Editing an antibody Fv against an HTH LytTR-type domain protein

The target was an HTH LytTR-type domain-containing protein from Coriobacteriales.

Target sequence: MMMSTSHLTVQRGSALVRLPLASIIYLESQHHYLVIHTPSGAFRLREKISAYAARLAGEGFTRIHRYYVVNDAWVSRRSAAAVELTTGDQLPVGRRYRL

Starting Fv, with each chain numbered sequentially: VH: QVQLQESGPGLVAPSQSLSITCTVSGFSLSRYLVNWVRQPPGKGLEWLGMIIQDGTTYYNSALKSRLSISKDNSKSQVFLKMNSLHTDDTARYYCARWKYKSFGYWGQGTTVTVSS VL: DIVLTQSPASLSASVGETVTITCRASGNVYREFAWYQQKQGKSPQLLVYYANKLADGVPSRFSGSGSGTQYSLKINSLQPDDFGSYYCQHSYGEITFGGGTKLEIK

Backbone model:
Amino acid sequence: MMMSTSHLTVQRGSALVRLPLASIIYLESQHHYLVIHTPSGAFRLREKISAYAARLAGEGFTRIHRYYVVNDAWVSRRSAAAVELTTGDQLPVGRRYRL
Amino acid sequence: QVQLQESGPGLVAPSQSLSITCTVSGFSLSRYLVNWVRQPPGKGLEWLGMIIQDGTTYYNSALKSRLSISKDNSKSQVFLKMNSLHTDDTARYYCARWKYKSFGYWGQGTTVTVSS
Amino acid sequence: DIVLTQSPASLSASVGETVTITCRASGNVYREFAWYQQKQGKSPQLLVYYANKLADGVPSRFSGSGSGTQYSLKINSLQPDDFGSYYCQHSYGEITFGGGTKLEIK
Repeated sequence: MMMSTSHLTVQRGSALVRLPLASIIYLESQHHYLVIHTPSGAFRLREKISAYAARLAGEGFTRIHRYYVVNDAWVSRRSAAAVELTTGDQLPVGRRYRL
Repeated sequence: QVQLQESGPGLVAPSQSLSITCTVSGFSLSRYLVNWVRQPPGKGLEWLGMIIQDGTTYYNSALKSRLSISKDNSKSQVFLKMNSLHTDDTARYYCARWKYKSFGYWGQGTTVTVSS
Repeated sequence: DIVLTQSPASLSASVGETVTITCRASGNVYREFAWYQQKQGKSPQLLVYYANKLADGVPSRFSGSGSGTQYSLKINSLQPDDFGSYYCQHSYGEITFGGGTKLEIK
């Protein structure tokens, strides 16, 4: 198994924070923000989810909805219509994102 | 049935190290997260840290230099170590399962007294 | 670091009354906010998560509200079993608890 050492660098205030990809639970598009959800809080960026979906393709992240990208490592259950995370959160699978 | 149970030393001398074991059942440590929280006598709750699925740890920034969290998924155990103990570290120590960015399941806690 | 200021520190009330406990964050916590009840000698018990979602088994007379920096726990029609301590918590960034509110019978 290949060990992940990849990080995503984000800005919080004046500081740069390096997020291990393993700590990223899911990404969410909210109005004007991309929200990166982690166990230690959320990071809000003025970025497009499509750009991050492309960057994270092949890193164990799956685009499941126009508004959601999930880290497969945090998925506890999958169905055609929804993904349940180990956090207990349930996210919809968009019709265009089904197999 | 989700359960967590802490086991610790009870009484520890200042400057020594504290080691507490959290044994869990009803869920897998490979999928779910455990956090450590303490409560000094008569005082409020203080988050200490967490460990995620791949072993990455997050610590209370004020205590980071003295804390170490690890786990053994096959034994269903999470470990807390704290070095350089002070009498202020006297508290009830809890492990709790993180879900919904909150703690729905707690152990009963174990009291650690740091006394000279 | 976001600091939680919980008020009041203590509160006396009678069975049947409605009370409100408040918690102010020093910065926006985006509703990543929870409330706990703790009875003497017991572990904390989750009441509310994500600001307004009731945890399993919690009576509907408990409710949470708020956004941004201001959050509240309301307890309608107090029952004898509701007396104890209450804590707020946020999880935006480093997890932090409020100082607590002791709810006592009048």

All structures and outcomes here came from computer prediction, and none was measured in the lab.

Round 1 tried VH Y58V, which basically pushed predicted binding downward. The tyrosine, in CDR-H2, had rested against target S40, and with valine the complex could not be placed with confidence. A short, branched side chain probably lacked the ring's reach and broad surface. The starting sequence remained the working design.

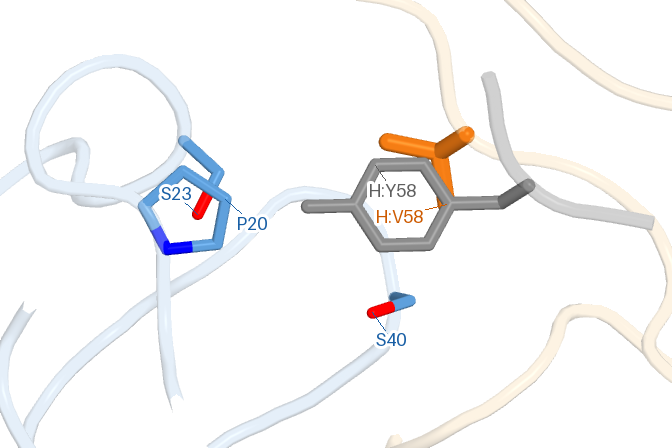
VH Y58V near target P20, S23 and S40, with the old side chain gray, the new one orange and target residues blue. Only one of the repeated predictions is pictured each time, with dashes for its possible hydrogen bonds; the discussion ignores those that don't recur across predictions.

Round 2 made VH I52V, and binding-wise the variant was predicted to be impaired. This CDR-H2 isoleucine had packed against target S23 and P39. Valine is only one carbon smaller, yet it gave no reliable binding arrangement, suggesting a close nonpolar fit. Isoleucine stayed.

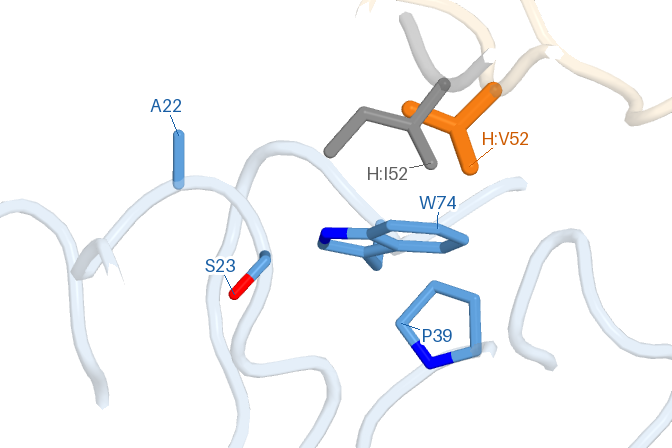
VH I52V beside target A22, S23, P39 and W74.

In round 3, VH R31L was modelled as an affinity-enhancing change. The arginine, in CDR-H1, had hydrogen-bonded to the backbone of target V75. Leucine gave that up but kept both the packing against target T86 and a backbone hydrogen bond to it. Since no contact was added, the contacts did not explain the gain, though leucine may have been cheaper to bury than a flexible, charged arginine. R31L entered the working design.

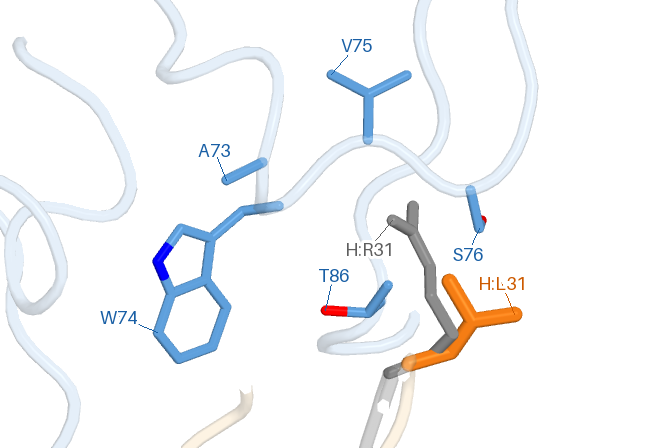
VH R31L with target A73, W74, V75, S76 and T86.

Round 4 introduced VH Y100G, which drove predicted binding sharply upward. In CDR-H3, the tyrosine had leaned on target G88 while its backbone hydrogen-bonded to that of target T87. Glycine kept only the backbone bond, and the contacts of CDR-H1 rearranged. VH L31 left target T86 for S76, VH Y32 gained packing on target S76 and a hydrogen bond to E84, and VH L33 lost touch with target W74. Removing the ring may have let the loops settle better against this strand and loop of the target. Y100G was carried forward alongside R31L.

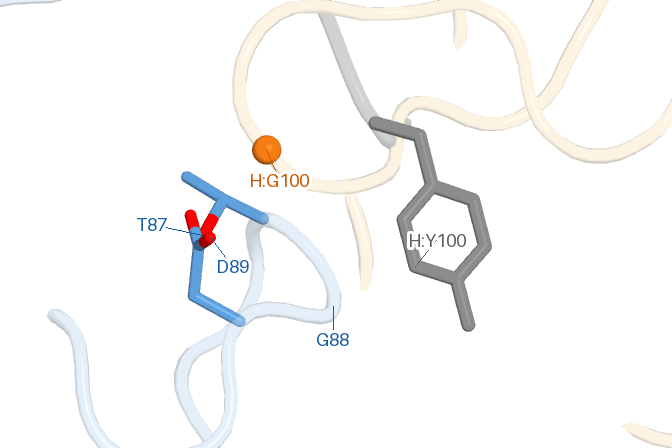
VH Y100G next to target T87, G88 and D89.

Round 5 tested VH L33R, and the variant's computed binding was severely impaired. In the working design, this CDR-H1 leucine made a backbone-to-backbone hydrogen bond with target T86, whereas the arginine variant had no trustworthy pose. Arginine can make the same backbone bond in principle, so the likely trouble was fitting a long, charged side chain so close to the target. The edit was dropped.

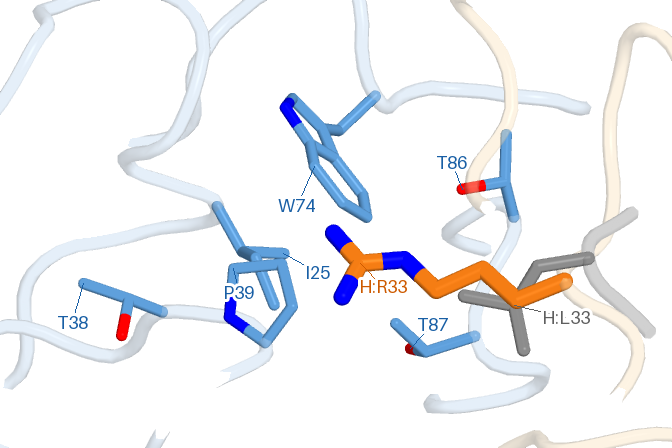
VH L33R, laid onto the earlier design's pose, with target I25, T38, P39, W74, T86 and T87.

In round 6, VH G100L was predicted to be a strongly affinity-reducing change. Glycine's backbone had bonded to that of target T87, and with leucine no dependable complex emerged. Both tyrosine and leucine had now fared much worse than glycine here, which suggested that the position needed either very little bulk or glycine's unusual backbone freedom. Glycine was retained.

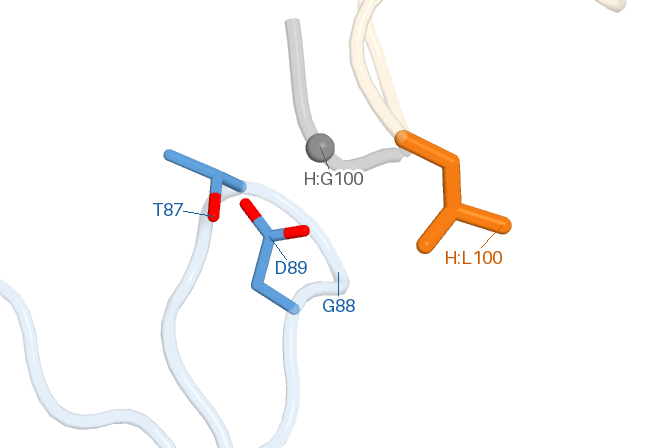
VH G100L alongside target T87, G88 and D89.

Round 7 made VH L31I, which sent predicted binding steeply downward. Isoleucine packed on target S76 just as leucine had, but its neighbours suffered: VH Y32 lost its hydrogen bond and packing with target E84, and VH L33 lost its backbone bond to target T86. New packing by VH L33, I52 and Y58, on target W74, P39 and S40 respectively, did not compensate. Isoleucine branches closer to the backbone than leucine does, which may have nudged CDR-H1 out of alignment. Leucine stayed.

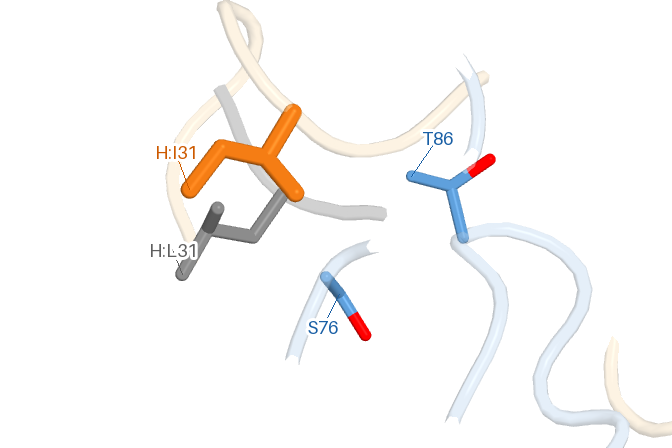
VH L31I near target S76 and T86.

Round 8 tried VH Y32W, and binding-wise the prediction was much poorer. The CDR-H1 tyrosine had lain against target S76, E84 and T86 while hydrogen-bonding to E84. With tryptophan, the pose became uncertain. Its larger ring system has no hydroxyl and holds its hydrogen-bond donor elsewhere, so it probably could not reproduce that fit. The working design was unchanged.

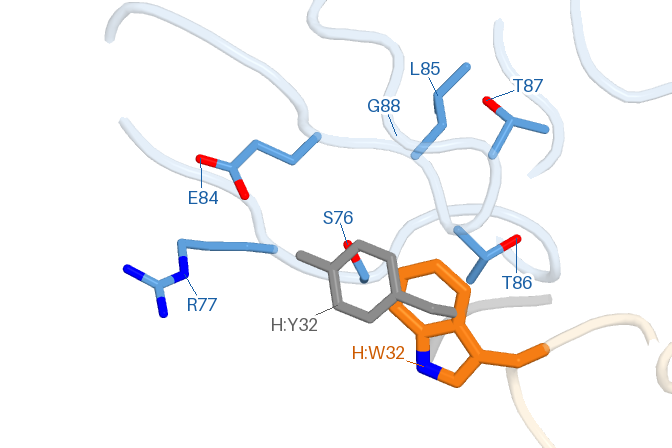
VH Y32W among target S76, R77, E84, L85, T86, T87 and G88.

In round 9, VH Y32Q came out as a large loss of modelled affinity, and again the Fv could not be positioned reliably. Glutamine can donate a hydrogen bond, but it is shorter and more flexible than tyrosine and has no ring to lay across target S76, E84 and T86. Polarity alone seemed insufficient, and tyrosine was kept.

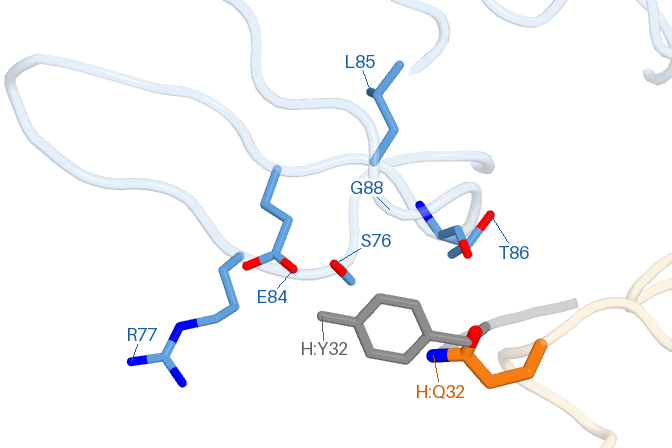
VH Y32Q with target S76, R77, E84, L85, T86 and G88.

Round 10 made VH I52Y, which basically pushed predicted binding far downward. By this stage the isoleucine packed against target W74, and tyrosine yielded no convincing complex. A large ring may have crowded the site. Together with the valine result, obtained on the starting design, this pointed to a narrow size preference, and isoleucine remained.

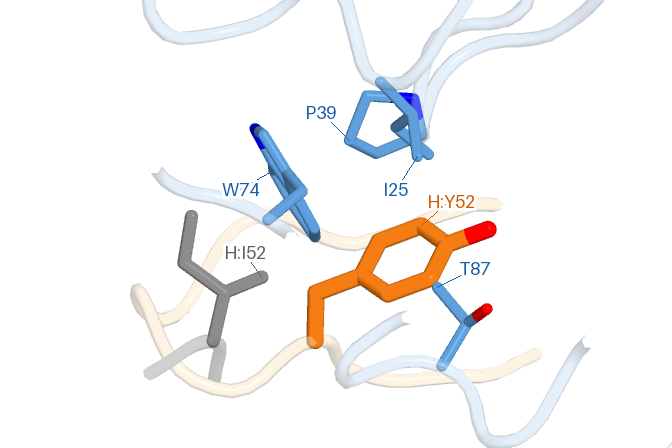
VH I52Y beside target I25, P39, W74 and T87.

Round 11 tested VH K101L, and the variant was predicted to bind much less well. The CDR-H3 lysine had hydrogen-bonded to target H37, which leucine's side chain cannot do, and leucine packed on target T87 instead. Backbone bonds from VH L33 to target T86 and from VL Y92 to target A42 disappeared, while one formed between VL G93 and target S40. The lysine's polar tip may therefore have helped to position both chains. The edit was set aside.

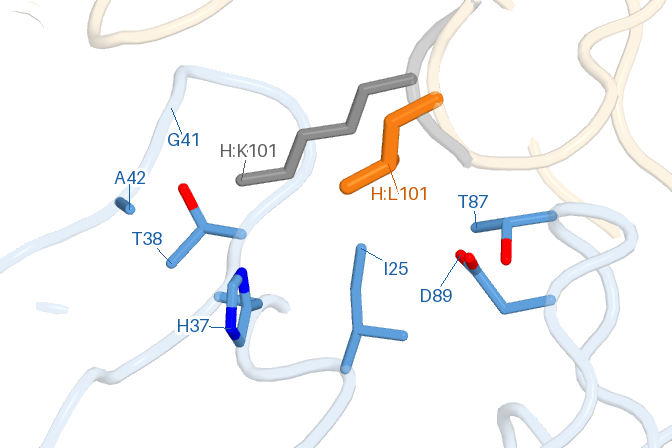
VH K101L with target I25, H37, T38, G41, A42, T87 and D89.

In round 12, VH Y32H was computed to reduce affinity greatly. Histidine only grazed target S76, E84 and T86, without tyrosine's hydrogen bond to E84. VH L33 gained packing on target W74 and T86, and VH Y58 on target S40, but the backbone bond from VH L33 to T86 was lost. The smaller ring apparently fell short. Tyrosine stayed, seemingly combining length, flat surface and a well-placed donor in a way that tryptophan, glutamine and histidine had not.

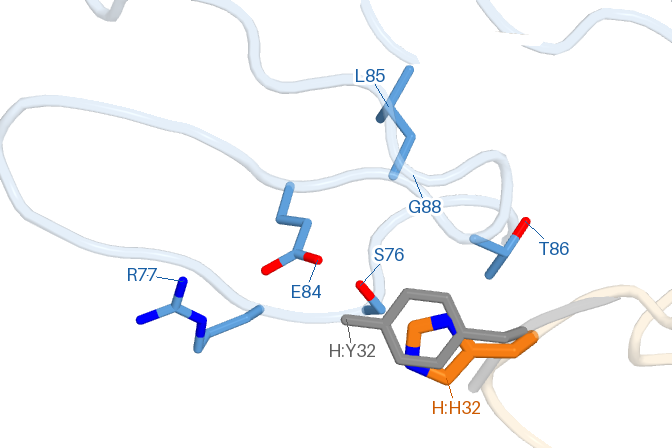
VH Y32H near target S76, R77, E84, L85, T86 and G88.

Round 13 introduced VH W98Q, which moved predicted binding upward. This CDR-H3 tryptophan had packed on target T87, whereas glutamine merely brushed target T87 and G88. Meanwhile VH L33 gained packing on target W74 and T86, as it had in round 12, but this time kept its backbone bond to T86. Removing the bulky ring may have let the leucine sit closer without disturbing its loop. W98Q joined the working design.

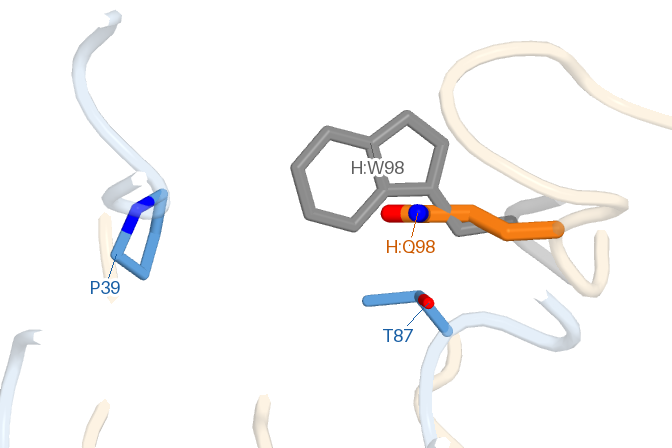
VH W98Q next to target P39 and T87.

Round 14 made VH L33A, and binding-wise the variant was modelled as heavily impaired. The leucine had packed against target W74, T86 and T87 as well as making its backbone bond to T86. Alanine left the pose unresolved, probably because a methyl group could not fill that space. With arginine also faring poorly, the site appeared to prefer a medium-sized nonpolar side chain, and leucine was kept.

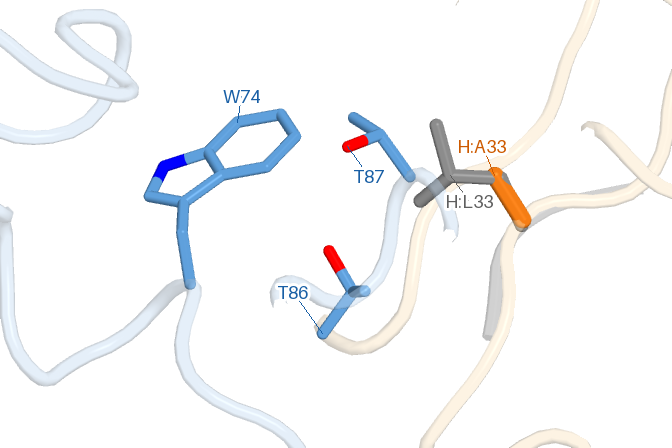
VH L33A, laid onto the earlier design's pose, with target W74, T86 and T87.

In round 15, VH Y58H was predicted to be a strongly affinity-reducing change. Tyrosine had been packing on target P39, while histidine hydrogen-bonded to target S23 and the whole pose shifted. VH L33 gained contact with target P39, and VH I52 with target A22 and S23. However, VH L31 and Y32 came away from target S76, and Y32 lost its bond to target E84. As with valine, a smaller side chain seemed unable to replace tyrosine's broad ring, and the new hydrogen bond did not make up for it. The edit was discarded.

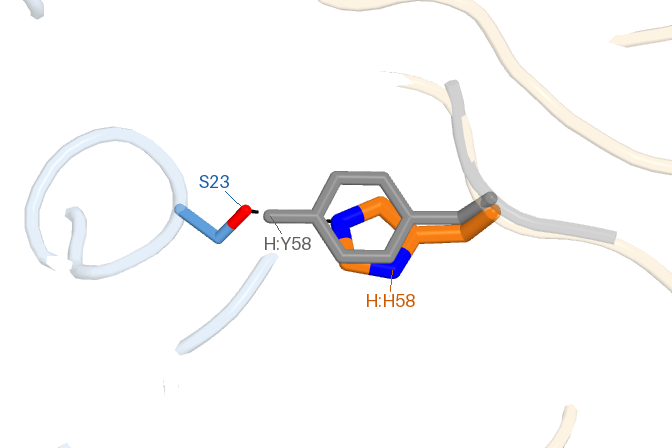
VH Y58H and target S23, with the old binder laid onto the new pose.

The best design overall was the one from round 13, carrying VH R31L + Y100G + W98Q. It was predicted to bind far better than the starting Fv, and its interface was modelled with confidence.

Final sequence: VH: QVQLQESGPGLVAPSQSLSITCTVSGFSLSLYLVNWVRQPPGKGLEWLGMIIQDGTTYYNSALKSRLSISKDNSKSQVFLKMNSLHTDDTARYYCARQKGKSFGYWGQGTTVTVSS VL: DIVLTQSPASLSASVGETVTITCRASGNVYREFAWYQQKQGKSPQLLVYYANKLADGVPSRFSGSGSGTQYSLKINSLQPDDFGSYYCQHSYGEITFGGGTKLEIK

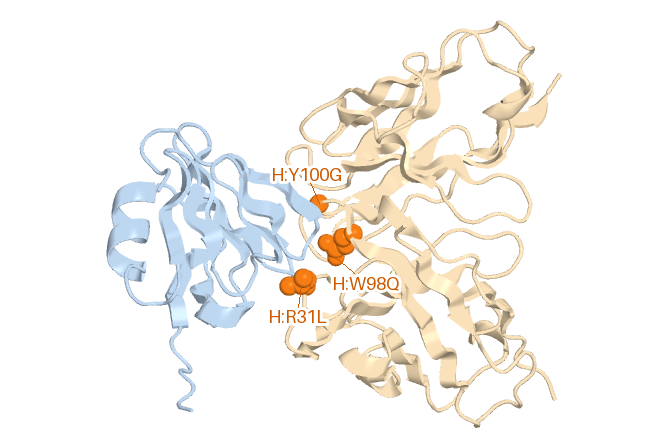
The whole final complex, with the target pale blue, the binder pale orange and the side chains that differ from the start as orange spheres.

The predictions favored a binder that lay closely against target W74, S76, E84, T86 and T87. In CDR-H1, that meant leucine at VH 31 against S76, tyrosine at VH 32 bonding to E84, and leucine at VH 33 packing on W74, T86 and T87 with a backbone bond to T86. In CDR-H3, they favored glycine at VH 100 for a backbone approach to target T87, glutamine over tryptophan at VH 98, and lysine at VH 101 to reach target H37. In CDR-H2, they preferred isoleucine at VH 52 against target W74 and tyrosine at VH 58 against target P39.

Other contacts were present but never tested by an edit. VH M50 packed on target P39, VH Q53 hydrogen-bonded to target A73 and T86, VL Y30 and Y92 packed on target R44, and VL Y92 made a backbone bond with target A42.

The predictions argued against bulk at VH 98 and 100, an arginine or a tiny side chain at VH 33, a nonpolar replacement at VH 101, and smaller side chains at VH 32, 52 and 58. Larger rings at VH 32 and 52 fared poorly too, as did the seemingly mild switch to isoleucine at VH 31. Above all, they disfavored trading the hydrogen bonds to target E84 and T86 for extra packing elsewhere.